# Mutational analysis of a minibinder against GrpE

A lone tryptophan, flanked by leucines and methionines and bordered by charged side chains, marked the helical site examined on the nucleotide exchange factor GrpE from the Parcubacteria group. All structures and binding outcomes described here were computed predictions, not measurements.

Target sequence: MSEQFKGEKGPASENLEDQKHRELQEAMDEEDRIMREIDNVLASTQDKAEAEKIVLEKLAPLMDEAMKKSSEALRVWLDTMREASERERKELNDMEKDLGKE

Starting binder sequence: LRRARTALDIVELVLDRFEELLDKQERIEEEEEEEEEEEEEVEELQEELERLYESVKGTGVSGEHVAEEFEEFVRFLERRRRRRRFRFR

Predicted complex (target, then binder):
């Protein structure tokens, strides 16, 4: 019936959550992409020493950065969800005080 | 209000367990040597999160949604751990 009611569970309290979720997904996808590139170099380069050099000099720094970004994005998203949970608990506590007068 | 409180308590429990999983995962990643005991602790946390997910499945929209999102991230962390092991061979 009410469009506000439909949005209550999804968009309104979760616009920031949706943003952080998408940022996290993008970071995870980039980490996976770099990992696949490392796997491809190791599989496709006949000279193992050359493959290891490419990975160590070029891809490993990118992988380290991607892992740091993904871990940070996970922490940010977790903090966002905890802040939302804290707001909901405060609202619930306020509602209980009002009902306790009954 | 009782149902809302229960759903909120479940969400907070999931958040606490996932934060603990993140902490243990980061310690494993910072160590240069692989330790079997630490990996067993992470696996136990993953199993606990899976049980929590199953316990909220079908109980309510908000709790189930949160559990599904965290399950995705638990699987991502598991992929990262498995890939790291193979890289050091």
């Amino acid at each position: 019936m009410s469009e506000q009611f439909k949005g209550e569970k999804g968009p309104a309290s979760e616009n920031l959550e949706d943003q952080k979720h998408r940022e996290l997904q993008e970071a995870m996808d980039e980490e996976d992409r770099i990992m696949r590139e490392i796997d491809n170099v190791l599989a496709s380069t006949q000279d193992k020493a050359e493959a290891e050099k490419i990975v160590l000099e070029k891809l490993a720094p990118l992988m380290d950065e991607a892992m740091k970004k993904s871990s940070e994005a996970l922490r940010v998203w977790l903090d966002t969800m905890r802040e939302a949970s804290e707001r909901e608990r405060k609202e619930l506590n306020d509602m209980e005080k009002d009902l306790g007068k009954e | 209000l009782r149902r809302a409180r229960t759903a909120l308590d479940i969400v907070e429990l999931v958040l606490d367990r996932f934060e603990e999983l993140l902490d243990k995962q980061e310690r494993i990643e910072e160590e240069e040597e692989e330790e079997e005991e630490e990996e067993e602790e992470v696996e136990e946390l993953q199993e606990e999160l899976e049980r929590l997910y199953e316990s909220v499945k079908g109980t309510g929209v908000s709790g189930e949604h949160v559990a599904e999102e965290f399950e995705e991230f638990v699987r991502f962390l598991e992929r990262r751990r498995r890939r790291r092991r193979f890289r050091f061979r």

In the starting model, helix 1 of the 89-residue binder ran along the target from L74 to L92. Binder helix 3 covered the tryptophan, W77, and extended toward target E31, D32 and M67. Each step mutated the best design so far, called the parent. Mutated positions always refer to the binder.

## 1. Positions 22 and 77

L to Q at position 22 and L to V at position 77 were modeled together, and appeared to impair binding severely. Both leucines had rested against target L74, one from helix 1 and one from helix 3. The mutant could not be placed reliably, so a loss of nonpolar cover over L74 was only an inference.

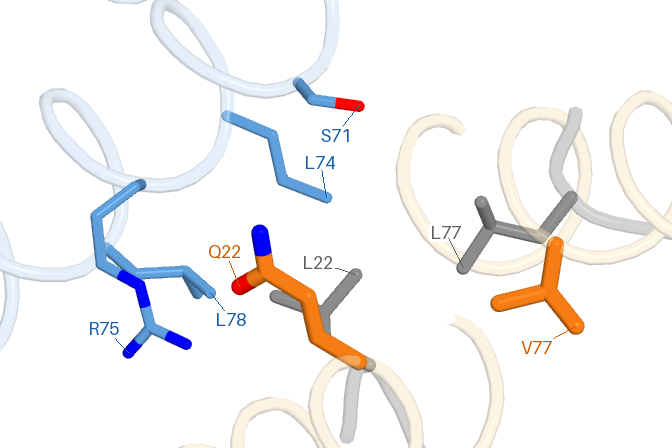
L to Q at position 22 and L to V at position 77 (old side chains gray, new orange), with target S71, L74, R75 and L78 in blue. The close-ups each come from a single predicted structure, whose polar contacts are dashed; the text goes by what most predictions agree on, which may be fewer bonds.

## 2. Positions 15 and 72

The binder received L to M at position 15 and E to Q at position 72, and predicted binding declined. Binder M15 kept the leucine's contacts with target M81 and R82 but missed L78, as did binder E19. Position 72, previously marginal, now touched target M28. Poorer coverage of L78 may have contributed, although neither mutation was isolated.

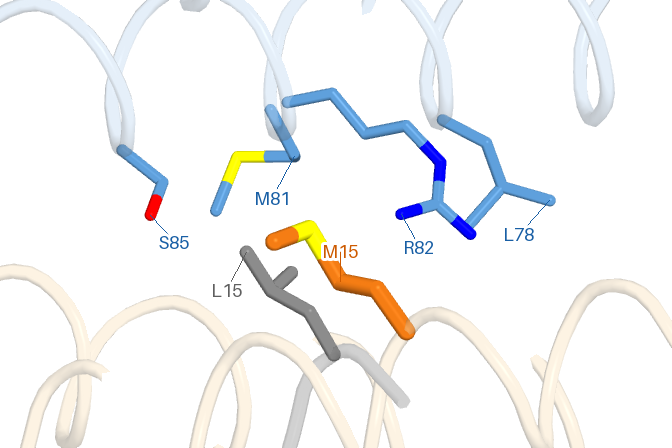
L to M at position 15, with target L78, M81, R82 and S85.

## 3. Positions 80 and 83

For R to V at position 80 with R to L at position 83, predicted binding was lower. These helix 3 arginines had formed salt bridges with target E31 and D32, respectively. Their replacements made only nonpolar contacts, with target M67 and M63. A new bridge from binder R87 to target D64 apparently did not compensate.

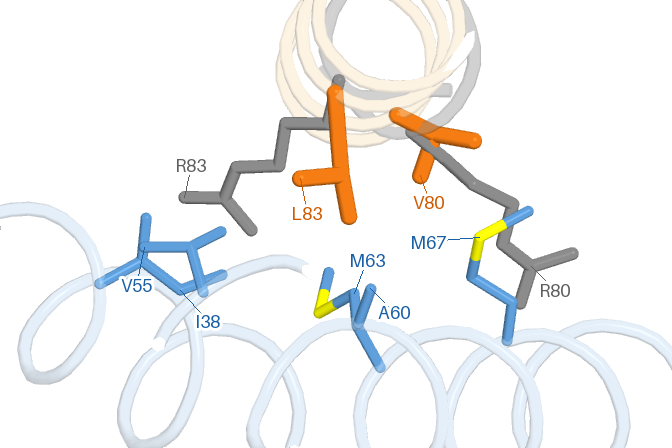
R to V at position 80 and R to L at position 83, with the parent overlaid on the new pose beside target I38, V55, A60, M63 and M67.

## 4. Positions 22 and 70

When modeled, L to G at position 22 with F to Y at position 70 appeared to weaken binding greatly. Binder L22 had touched target L74 and R75, and binder F70 had touched W77. No dependable arrangement emerged for the mutant. Glycine removes the side chain and tends to destabilize helices, which offered an explanation without excluding an effect of the tyrosine.

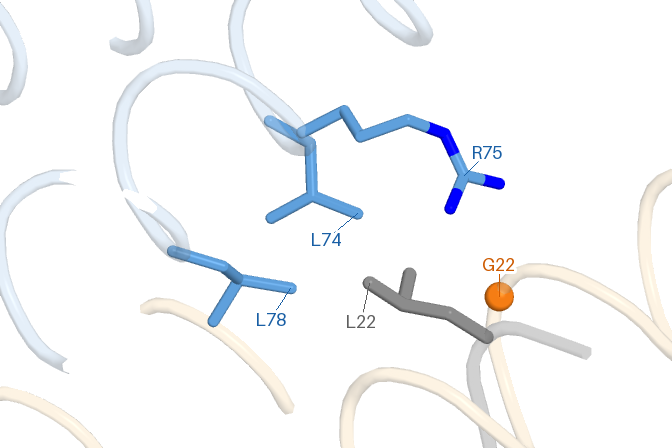
L to G at position 22, with target L74, R75 and L78.

## 5. Positions 8 and 77

The mutations were L to K at position 8 and L to F at position 77, and the predicted outcome was a large decline. Binder K8 gained a salt bridge to target E88 but lost the leucine's contact with L92. Binder F77 remained against target L74. Either a partly buried charge or crowding by the ring could have outweighed the new bridge.

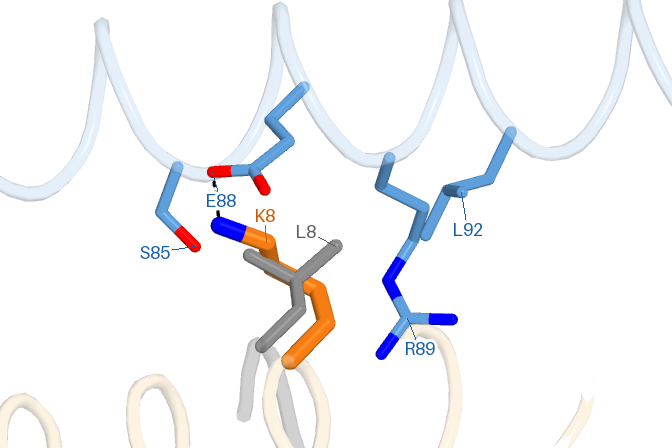
L to K at position 8, with target S85, E88, R89 and L92.

## 6. Position 70

For F to V at position 70, predicted binding was steady, and the parent was retained. The shorter valine lost the contact with target W77, while binder F18 gained one from helix 1. The ring at position 70 thus seemed dispensable, perhaps because another nonpolar group could cover the tryptophan.

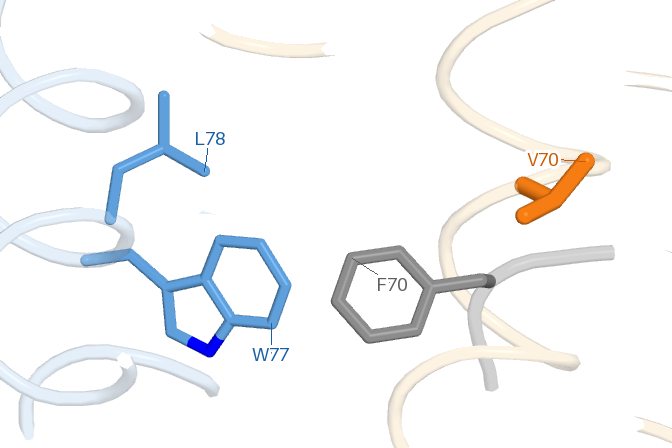
F to V at position 70, with target W77 and L78.

## 7. Positions 70 and 83

F to W at position 70 was modeled with R to N at position 83, and the pair appeared to impair binding. Despite its size, binder W70 made no persistent target contact. Binder N83 hydrogen-bonded to target E31, giving up the arginine's bridge to D32 and contact with M35. Since losing contact at position 70 had been tolerated, the missing charge or the tryptophan's bulk seemed a likelier cause.

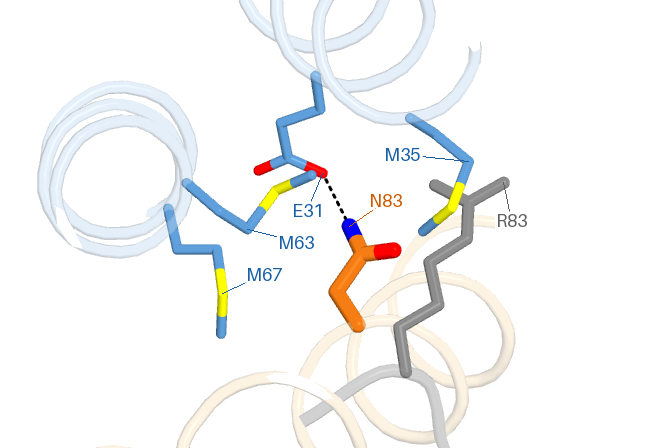
R to N at position 83, with the parent overlaid on the new pose beside target E31, M35, M63 and M67.

## 8. Position 1

A single mutation, L to Y at position 1, produced essentially no change in predicted binding and was not kept. The leucine had touched target L92, M95 and E96, whereas the tyrosine reached only L92. Contacts from this terminal loop probably contributed little.

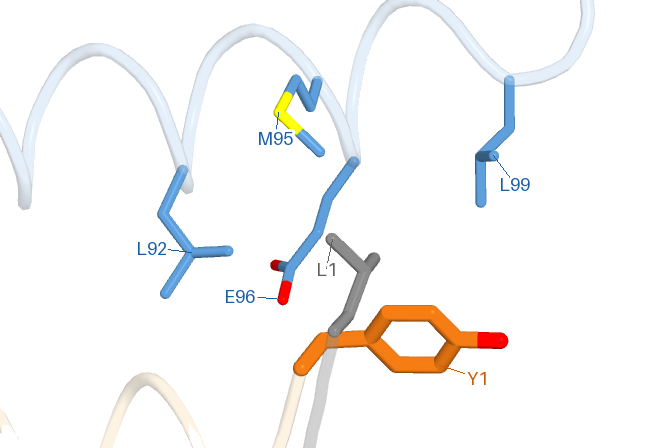
L to Y at position 1, with target L92, M95, E96 and L99.

## 9. Positions 80 and 83

For R to I at position 80 with R to V at position 83, computed binding was lower. Binder I80 had no lasting contact, and V83 lay against target M67. The bridges to target E31 and D32 disappeared, along with hydrogen bonds to S71 and the M67 backbone. As in step 3, new bridges from the binder's C-terminal arginines seemed an inadequate substitute.

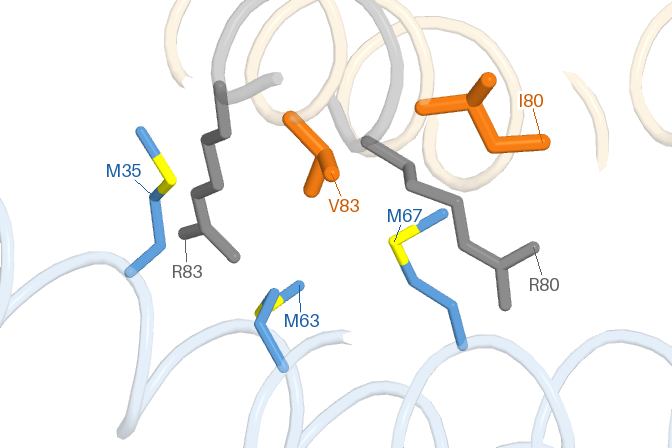
R to I at position 80 and R to V at position 83, with the parent overlaid on the new pose beside target M35, M63 and M67.

## 10. Positions 69 and 80

In the model, E to L at position 69 with R to K at position 80 appeared to leave binding unaffected. Binder L69 kept contact with target W77 and added M81. Binder K80 still touched target M67 and hydrogen-bonded to S71, but lacked the E31 bridge and backbone hydrogen bond. Lysine may have partly replaced arginine, or the leucine may have offset a loss. Neither was carried forward.

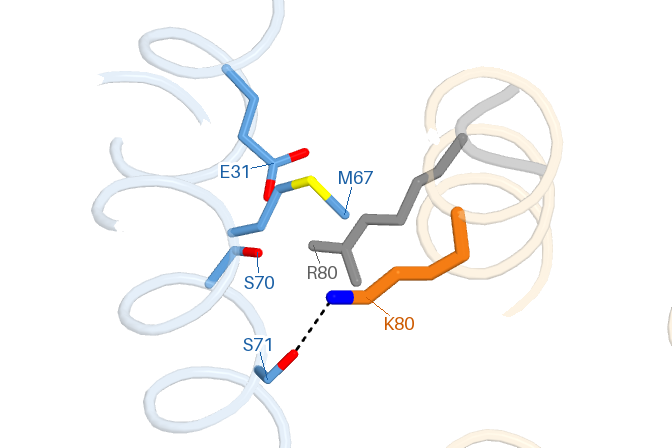
R to K at position 80, with target E31, M67, S70 and S71.

## 11. Positions 23 and 72

The binder received D to P at position 23 and E to Y at position 72, and predicted binding fell sharply. Binder Y72 met target H21 and hydrogen-bonded to Q25, but position 23 lost its salt bridge to target R75. Proline lacks the backbone hydrogen that a helix needs, so it may also have distorted helix 1. Consistent with this, binder E19 and L22 lost contacts.

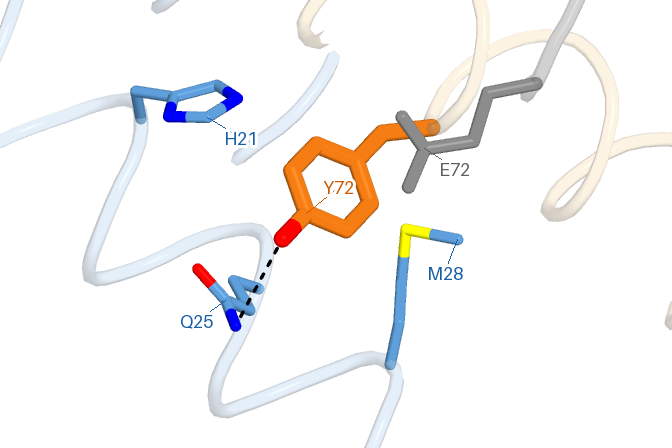
E to Y at position 72, with target H21, Q25 and M28.

## 12. Positions 15 and 18

For L to I at position 15 with F to L at position 18, predicted binding was about the same, and the parent stood. Binder I15 preserved the contacts with target L78, M81 and R82. Binder L18 kept target L78 but no longer reached L74. These conservative exchanges apparently left enough of the nonpolar surface covered.

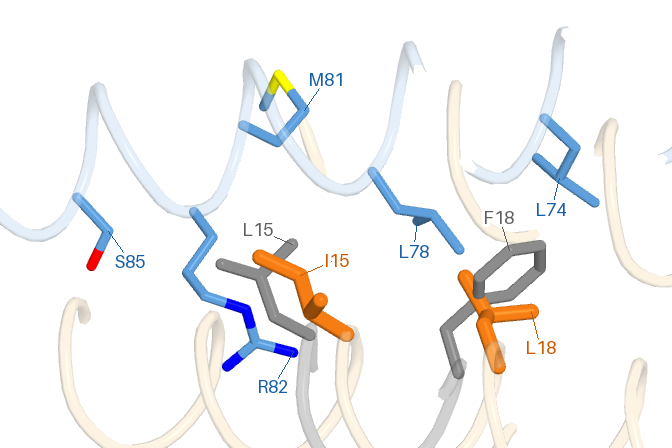
L to I at position 15 and F to L at position 18, with target L74, L78, M81, R82 and S85.

## 13. Positions 10 and 15

I to T at position 10 and L to I at position 15 were modeled together and appeared to enhance binding, so this design became the parent. Neither residue at position 10 consistently touched the target, and binder I15 met target L78, M81 and R82 just as leucine had. The contacts did not explain the gain.

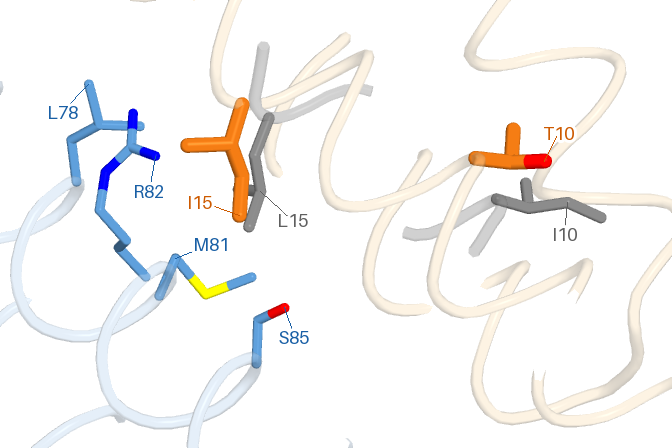
I to T at position 10 and L to I at position 15, with target L78, M81, R82 and S85.

## 14. Positions 65 and 86

The mutations were H to R at position 65 and F to R at position 86, and the predicted outcome was an improvement. Neither position had engaged the target before. Now binder R65 formed a salt bridge with target D18, and binder R86 with target D39. Long cationic side chains plausibly secured helix 3 at both ends of its interface. Both were carried forward, with their separate contributions unresolved.

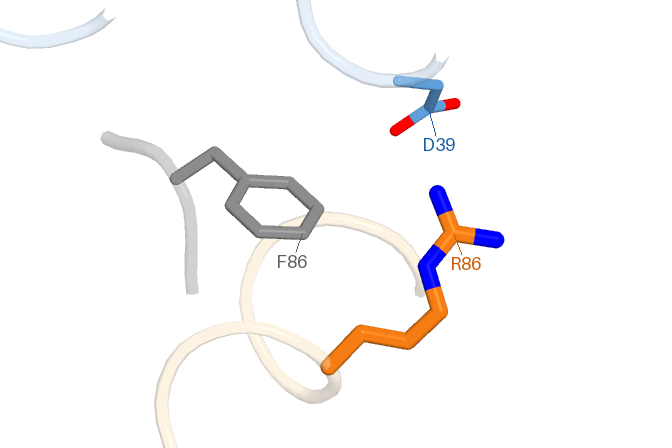
F to R at position 86, with the parent overlaid on the new pose beside target D39.

## 15. Position 69

For E to Y at position 69, predicted binding was much lower. The glutamate had touched target H21 and lain near the like-charged D18. The tyrosine instead met target W77 and M81, while binder I15 lost target L78 and binder F18 lost L74 and W77. Leucine had reached the same partners in step 10 without net harm, suggesting that the bulkier ring displaced helix 1, although the backgrounds differed.

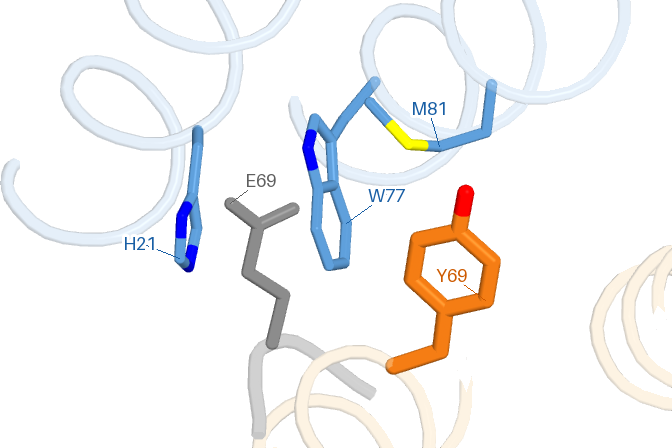
E to Y at position 69, with target H21, W77 and M81.

## 16. Positions 16 and 80

When modeled, D to H at position 16 with R to E at position 80 appeared to impair binding severely. In the parent, binder D16 had paired with target R82, and binder R80 with target E31. The mutant's placement was too uncertain to assign contacts. Removing one charge and reversing the other presumably broke both pairs and introduced repulsion near E31.

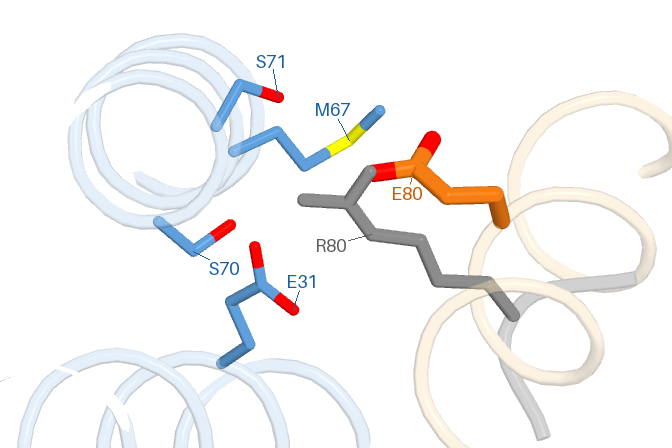
R to E at position 80, with target E31, M67, S70 and S71.

## 17. Position 80

R to V at position 80 was introduced alone, and the predicted outcome was a large decline. Valine retained none of the arginine's interactions with target E31, M67 and S71. The binder shifted, and its F18 and F70 both left target W77. This step isolated position 80 and suggested that its long, charged side chain helped align the wider interface.

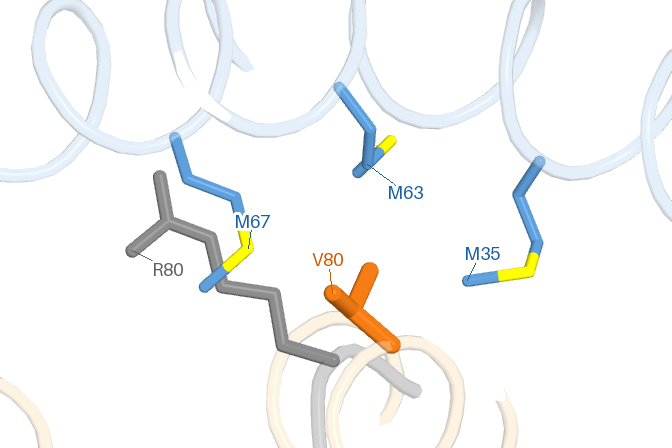
R to V at position 80, with the parent overlaid on the new pose beside target M35, M63 and M67.

## 18. Position 73

For F to T at position 73, predicted binding was higher, and the mutation was kept. Threonine stayed against target L74 and W77 but gave up the ring's contacts with H21, L24 and M28. Meanwhile, binder E69 gained a hydrogen bond to target W77, and binder F70 reached target M81. The smaller side chain may have let helix 3 settle more favorably around the tryptophan.

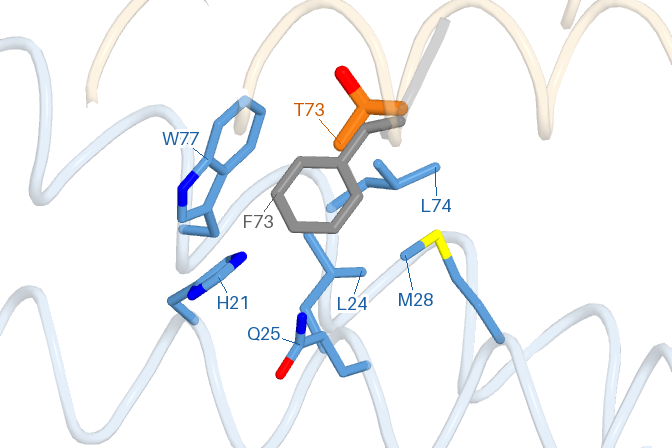
F to T at position 73, with target H21, L24, Q25, M28, L74 and W77.

## The resulting design

The best design came from step 18, and its predicted binding was far better than that of the starting binder. It carried I to T at position 10, L to I at position 15, H to R at position 65, F to T at position 73 and F to R at position 86.

Final binder sequence: LRRARTALDTVELVIDRFEELLDKQERIEEEEEEEEEEEEEVEELQEELERLYESVKGTGVSGERVAEEFEETVRFLERRRRRRRRRFR

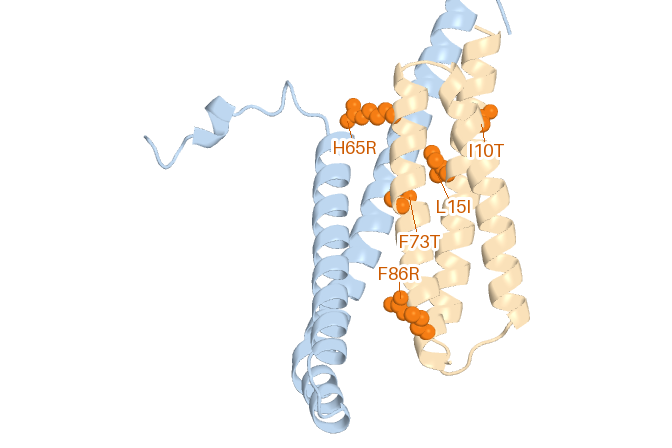
The final complex, with the target pale blue, the binder pale orange and side chains that differ from the start as orange spheres.

## What the predictions favored

The predictions favored a nonpolar center bordered by complementary charges. On binder helix 1, this meant hydrophobic side chains at positions 8, 15, 18 and 22, following the target helix from R89 back to L74. Acidic residues at binder positions 9, 12, 16, 19, 23 and 26 paired with target R89, R82 and R75, although none was tested alone.

On binder helix 3, long basic side chains were favored. The clearest case was R80, which engaged target E31, M67 and S71. Arginines at binder positions 65, 79, 83 and 86 matched the acidic track of target D18, E31, D32 and D39. Around target W77, fit seemed to matter more than size, since threonine was preferred to phenylalanine at binder position 73 and valine was tolerated at 70.

Single mutations argued against tyrosine at position 69 and valine at 80. Paired mutations argued, less directly, against glycine or glutamine at 22, proline at 23, lysine at 8, an acid at 80 and loss of charge at 16 or 83. A new local contact was generally not favored when it came at the expense of the central nonpolar contacts or the salt bridges around them.